Student: The target is an OmpR/PhoB-type domain-containing protein from Erwinia persicina: MLFKEEWRSKSLESEEKGMYLINDKVLFIPKERVLVNYSLKSNRKQNIIKLRKTASRLLYLLLTKFEEDFVSADYILYEVWDSYGLSSSEQALRRSINRVNTILREMDVDDNAIVKVDRKGYKINNVKKIFPCVLCELYAKCKAL

The starting minibinder is: SKEKMEQLLKFLMEAFEELKRQGELNDVNAEEVRNNLLKLMETPDEDMDQVVIDYLHSLREKGVPPEQLAIVAMMFMIAKSTIERIRAQQ

Predicted structure:
Amino acid sequence: MLFKEEWRSKSLESEEKGMYLINDKVLFIPKERVLVNYSLKSNRKQNIIKLRKTASRLLYLLLTKFEEDFVSADYILYEVWDSYGLSSSEQALRRSINRVNTILREMDVDDNAIVKVDRKGYKINNVKKIFPCVLCELYAKCKAL
Amino acid sequence: SKEKMEQLLKFLMEAFEELKRQGELNDVNAEEVRNNLLKLMETPDEDMDQVVIDYLHSLREKGVPPEQLAIVAMMFMIAKSTIERIRAQQ
């Protein structure tokens, strides 16, 4: 059975994306793959960090599901790796989680932003969703320039 | 192009004023935003991050709440990305 090449696992990328504020200190902008830190404590830390594509997808997936008790490891592997044609493994997932947590700690977010839920998966804590429609409209207008 | 930069500034300030009308940016001064956007447009690509962070830091020092800081950050990151793209078209 042959599936169409145009069936894209990236349908979520075409949808309107929100922004997320982590620990009231760090803004994640999914469309730019950027973390922005405006905390006073961060006098020597990188204030704007661009994430690699896989790390950005991982963080975004966890953020969109911040209200759930956990996101299963199998689901994360499928959505972040497999659906993009990448080889997935529990080790790759653990390394990506550790890297994102390290970046967030360097941005003055308390340790354990992303926590393992034993034998189930992962969740991210202390998240607010920010979704002003005006900024979505602005983004669209600016893309046309 | 100078015309595209002028249109960008117009789009950014229109969005700012609408956000302010909606009560989303009550503690953020319009003239300061405009001045920092103009500064950004005159700043080389490699230095734009510092302009954004300096302005956000100044707002935080004035006690602007985190939700408003996030909105300003998003506006300025949209601006930065658009400026970079416009410059790359030249």

Where do they meet?

Tutor: Binder helix 1 lies along target Val134, Leu138 and Leu145. Helices 3 and 4 cover a largely hydrophobic surface including target Ile29, Val36, Tyr38 and Leu135. All structures and effects here are computed predictions, not measurements. Replaced residues are the binder's; their contacts are the target's.

Student: How does a mutant with Asp49 to Val, Glu61 to Val, Ile71 to Gly and Ala73 to Phe compare with the start? Asp49 touches Ile48, Glu61 touches Leu40, Ile71 grazes Ile130, and Ala73 grazes Leu27.

Tutor: It probably underperforms badly. Phe73 reaches Leu27, Ile29 and Val36, but Val61 loses contact, and glycine may destabilize helix 4.

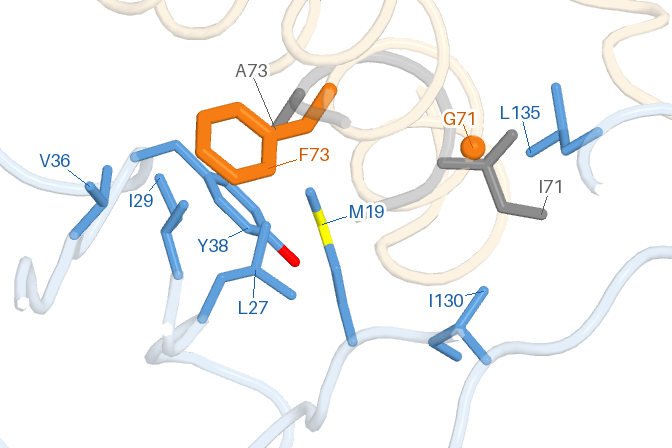
Ala73 to Phe and Ile71 to Gly near target Leu27, Val36 and Ile130, with old side chains gray, new ones orange and target residues blue. Here and below, any dashes link polar atoms that lie close in one sampled model; a bond that most other predictions lack is treated as absent in the text.

Student: Do Leu8 to Ser, Leu56 to Met, Ala70 to Gly and Ile78 to Gly improve binding? The originals touch Leu145, Tyr38, Leu27 and the Leu138/Tyr139/Cys142 patch, respectively.

Tutor: No, a large regression is predicted. Ser8 and both glycines barely reach the target, so lost hydrophobic packing is a likely cause.

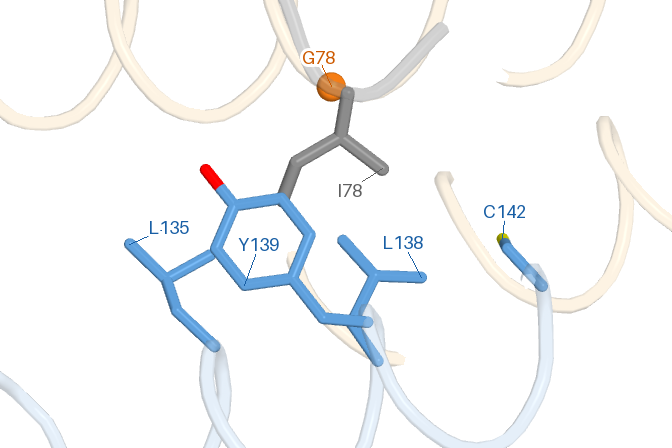
Ile78 to Gly beside target Leu138, Tyr139 and Cys142.

Student: Up, down or flat for Asp49 to Phe with His57 to Ser? These helix 3 residues touch Ile48 and Leu40.

Tutor: Up, in the prediction, so both carry forward. Phe49 meets Ile29, Glu32 and Val34, while Ser57 only brushes Tyr38. A ring plausibly suits that mostly nonpolar patch better than a carboxylate, though neither replacement is isolated.

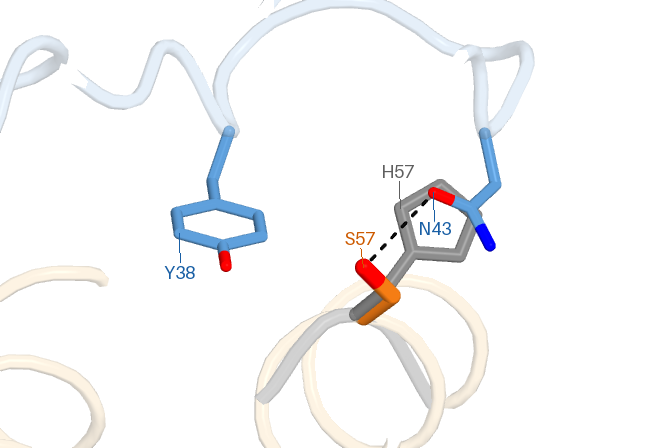
His57 to Ser near target Tyr38 and Asn43, with the old binder overlaid on the new pose.

Student: Is affinity lost with Phe49 to Leu, Leu69 to Met, Met77 to Arg and Lys80 to Glu? Phe49 holds that patch, Leu69 touches Tyr38, Met77 touches Ile29 and Glu32, and Lys80 pairs with Glu32.

Tutor: Yes, predicted affinity falls sharply. Arg77 takes over the Glu32 salt bridge, but Leu49 retreats to Ile48 and Glu80 makes no lasting contact. The new bridge apparently cannot repay the lost packing.

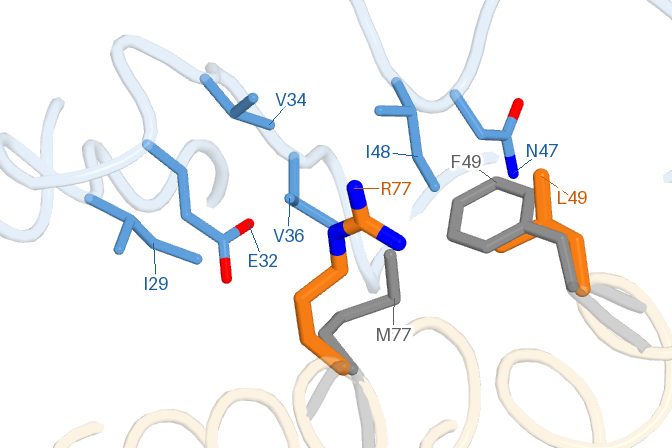
Met77 to Arg and Phe49 to Leu near target Ile29, Glu32 and Ile48, with the old binder overlaid.

Student: How does Met74 to Gln compare with the best design so far? In helix 4, Met74 rests against Gly18, Met19, Ile130 and Leu135.

Tutor: It probably outperforms it, and is kept. Gln74 retains most of the packing and hydrogen-bonds to the backbone of Gly18 and Ile130. Its amide seems to satisfy polar groups that methionine can only cover.

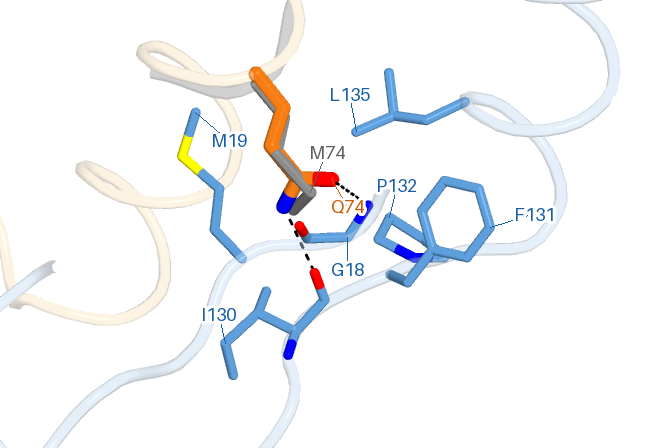
Met74 to Gln among target Gly18, Met19, Ile130 and Leu135.

Student: Are Gln7 to Trp, Leu8 to Tyr, Leu56 to Met and Leu69 to Val an improvement? The first pair touch Leu145; Leu56 grazes Tyr38, and Leu69 leans on it.

Tutor: No, modelled binding is much worse. Tyr8 adds Cys142, but Trp7 finds no partner. Binder Gln74 loses its backbone hydrogen bonds, which may contribute.

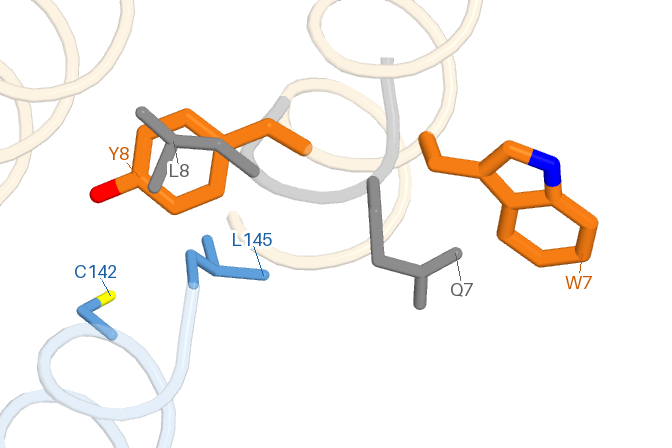
Leu8 to Tyr and Gln7 to Trp near target Cys142 and Leu145.

Student: Which way does binding go with Leu19 to Val, Val64 to Met, Ala70 to Phe and Ile78 to Phe? Leu19 touches Pro132, Val134 and Leu135; Val64, nothing consistently; Ala70, Ile130; and Ile78, its usual patch.

Tutor: Far down, by prediction. Val19 keeps only Val134. Phe70 adds Leu27 and Tyr38, and Phe78 keeps the same partners, but two rings might crowd the interface.

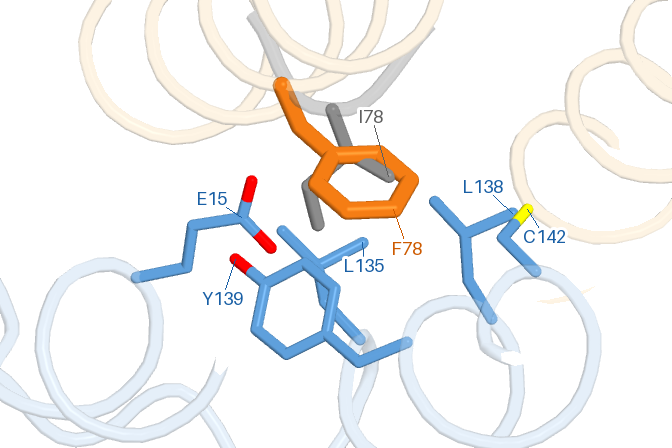
Ile78 to Phe beside target Leu138, Tyr139 and Cys142.

Student: Does Glu6 to Lys cost affinity? Glu6, in helix 1, has no regular partner.

Tutor: No, affinity is predicted to hold, and the mutant is not kept. Lys6 also stays clear of the target, which likely makes the charge reversal harmless.

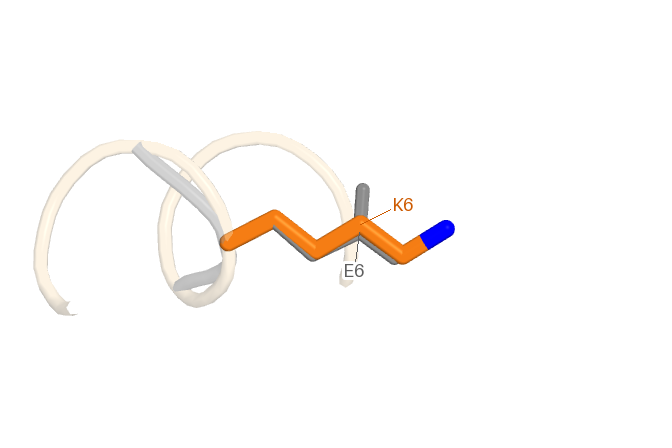
Glu6 to Lys, with no target residue close enough to draw.

Student: Evaluate Ala15 to Val with Glu67 to Asn. Ala15 touches Leu138. Glu67 touches Leu21 and Ile130 and pairs with Lys128, near the like-charged Asp24.

Tutor: It probably falls far short. Val15 adds Val134, but Asn67 gives up the salt bridge and most packing. Either that loss or crowding at 15 could be responsible.

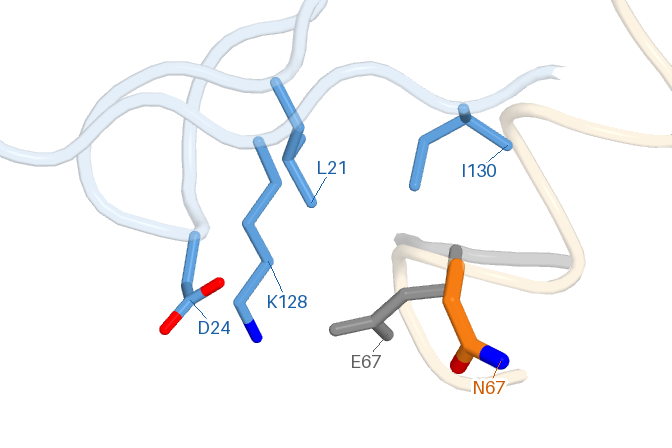
Glu67 to Asn near target Leu21, Asp24, Lys128 and Ile130.

Student: Does Glu6 to Lys with Phe11 to Asn improve things? Glu6 is free, while Phe11 touches Lys141 and Leu145.

Tutor: No, predicted binding is neither better nor worse, so neither stays. Asn11 keeps only Lys141, suggesting the ring is dispensable.

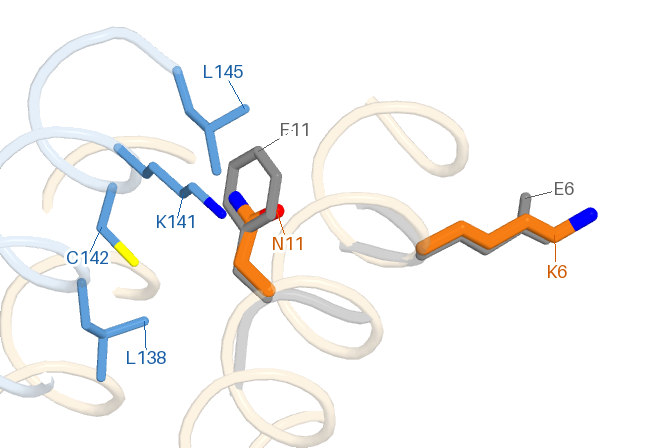
Phe11 to Asn and Glu6 to Lys, with target Lys141 and Leu145.

Student: Up, down or flat for Leu12 to Ala, Phe49 to Ala, Ile53 to Leu and Ala73 to Lys? The originals touch Leu138, the Ile29 patch, Ile48 and Met19, respectively.

Tutor: Steeply down in the model, and the binder shifts position. Lys73 reaches Tyr38, but Ala49 and Leu53 disengage and Ala12 barely meets Leu138. Probably too much nonpolar contact disappears.

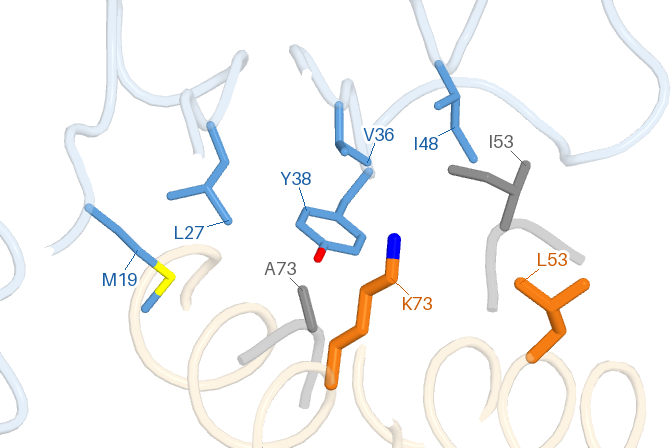
Ala73 to Lys and Ile53 to Leu near target Met19, Tyr38 and Ile48.

Student: Does Leu19 to Arg lose affinity? This helix 1 leucine covers Pro132, Val134 and Leu135.

Tutor: Yes, a large loss is expected. Arg19 still touches Val134 and Leu135 but leaves Pro132. Its charge likely suits this greasy patch poorly.

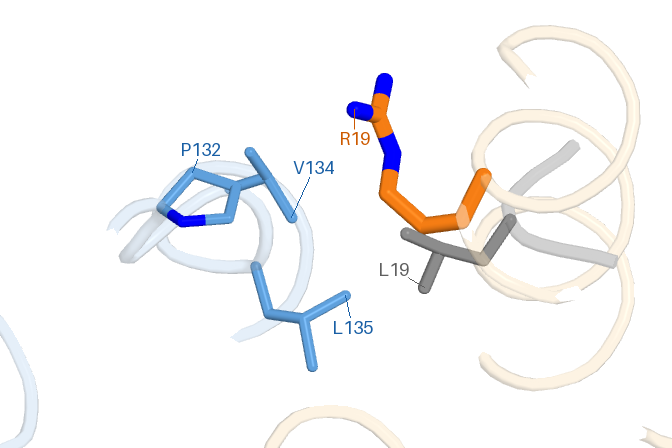
Leu19 to Arg beside target Pro132, Val134 and Leu135.

Student: How do Leu12 to Met, Arg60 to Ser, Leu69 to Ile and Ala70 to Leu fare? Leu12 touches Leu138, Arg60 and Leu69 touch Tyr38, and Ala70 touches Ile130. Arg60 also hydrogen-bonds to the Asn37 backbone.

Tutor: The mutant probably beats the best design so far, and replaces it. Met12, Ser60 and Ile69 keep Leu138 or Tyr38, though the Asn37 bond goes. Leu70 spans Met19, Leu21 and Ile130, plausibly filling spare room, but the credit cannot be separated.

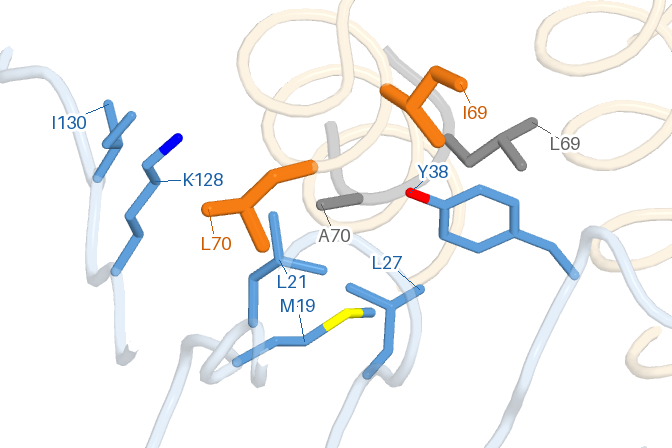
Ala70 to Leu and Leu69 to Ile near target Met19, Leu21, Tyr38 and Ile130.

Student: Is there a gain from Glu6 to Asp, Ile53 to Gly, Leu70 to Ala and Ile71 to Val? Glu6 is free, Ile53 touches Val36, Leu70 spans those residues, and Ile71 touches Ile130 and Pro132.

Tutor: No, the prediction is a severe regression. Gly53 leaves Val36, Ala70 drops Met19 and Leu21, and Val71 only skims the target. Smaller side chains presumably leave gaps.

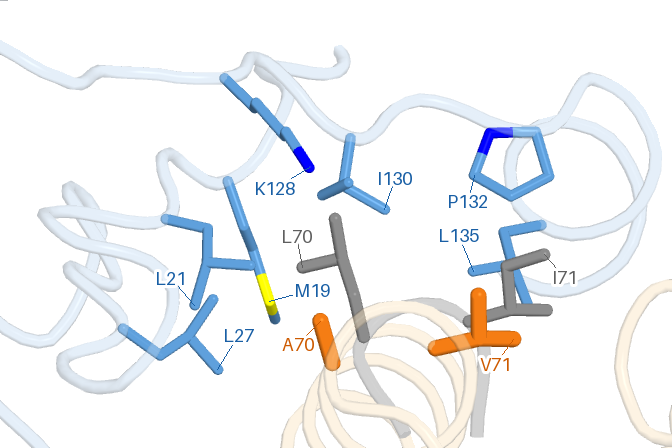
Leu70 to Ala and Ile71 to Val near target Met19, Leu21, Ile130 and Pro132.

Student: Which direction for Gln50 to Tyr with Ile53 to Trp? Gln50 grazes Ile48, and Ile53 touches Val36.

Tutor: Flat, as modelled, so neither is adopted. Tyr50 settles against Ile48 and Trp53 adds Tyr38, while binder Phe49 loses Val34. These changes may cancel.

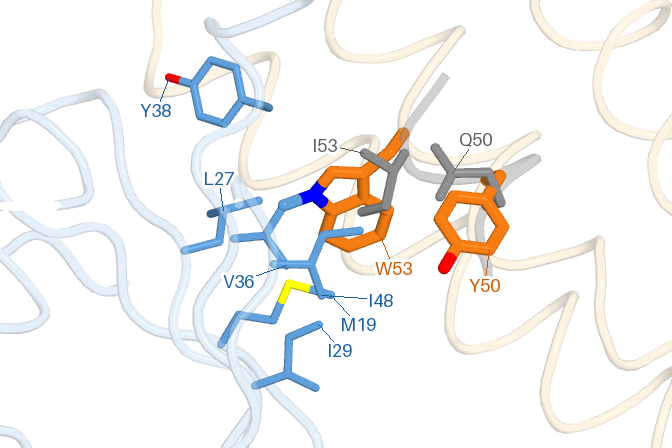
Ile53 to Trp and Gln50 to Tyr near target Val36, Tyr38 and Ile48.

Student: Do Glu18 to Gln and Leu19 to Lys weaken binding? Both originals touch Val134, and Leu19 also touches Pro132.

Tutor: Yes, predicted affinity drops greatly. Gln18 disengages and Lys19 keeps only Val134. As with arginine, charge at 19 looks unsuitable.

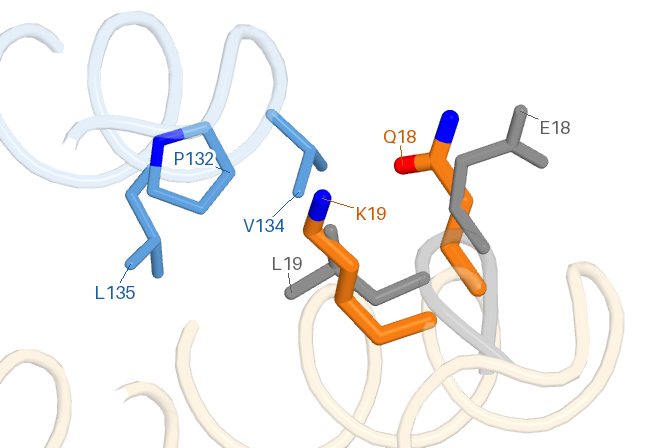
Leu19 to Lys and Glu18 to Gln near target Pro132 and Val134.

Student: Evaluate Ala15 to Phe with Gln74 to Ile. Ala15 touches Leu138, and Gln74 now hydrogen-bonds to the backbone of Met19 and Ile130.

Tutor: It probably does far worse. Both new side chains reach Leu135, but isoleucine cannot make those hydrogen bonds, and Phe15 may be too bulky.

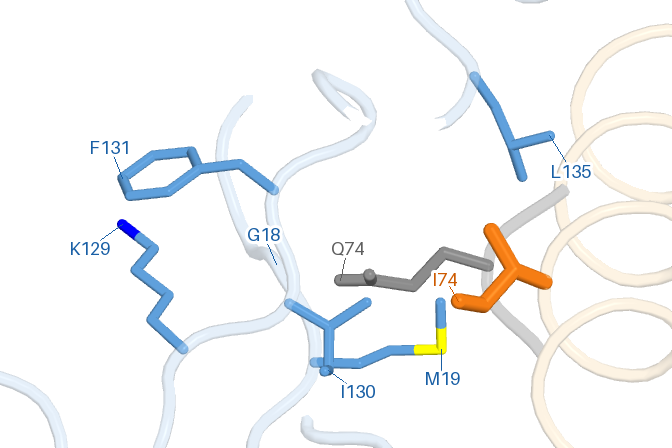
Gln74 to Ile among target Met19, Ile130 and Leu135.

Student: Which design is best overall, and what does this target want?

Tutor: The one carrying Met12, Phe49, Ser57, Ser60, Ile69, Leu70 and Gln74, predicted to bind far better than the start: SKEKMEQLLKFMMEAFEELKRQGELNDVNAEEVRNNLLKLMETPDEDMFQVVIDYLSSLSEKGVPPEQILIVAQMFMIAKSTIERIRAQQ

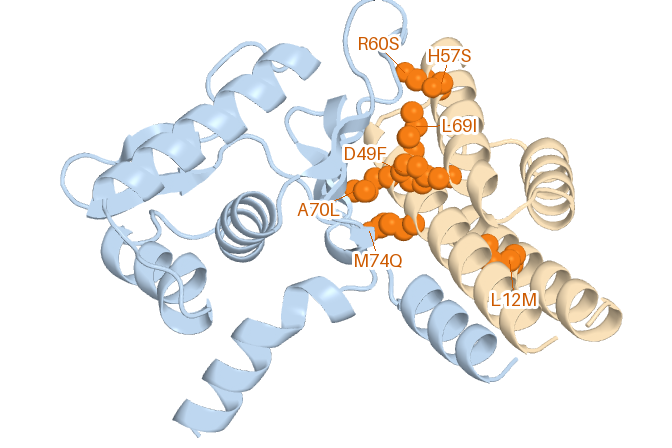
The final complex, with the target pale blue, the binder pale orange and changed side chains as orange spheres.

Tutor: The predictions favor hydrophobic packing around a polar anchor: binder Gln74, bonded to the target backbone. They favor Phe49 over target Ile29, Val34 and Val36, Leu70 against Leu21 and Ile130, Ile78 against Leu138, and Leu19 against Pro132 and Val134. Single replacements establish the preferences at 74 and 19; the others are inferred from combinations.

On that weaker evidence, keep binder Ala15 small and Glu67 paired with target Lys128. Binder positions 6 and 11 appear tolerant. Avoid positive charge at 19, glycine in the interface helices, and shrinking the side chains that pack against the target.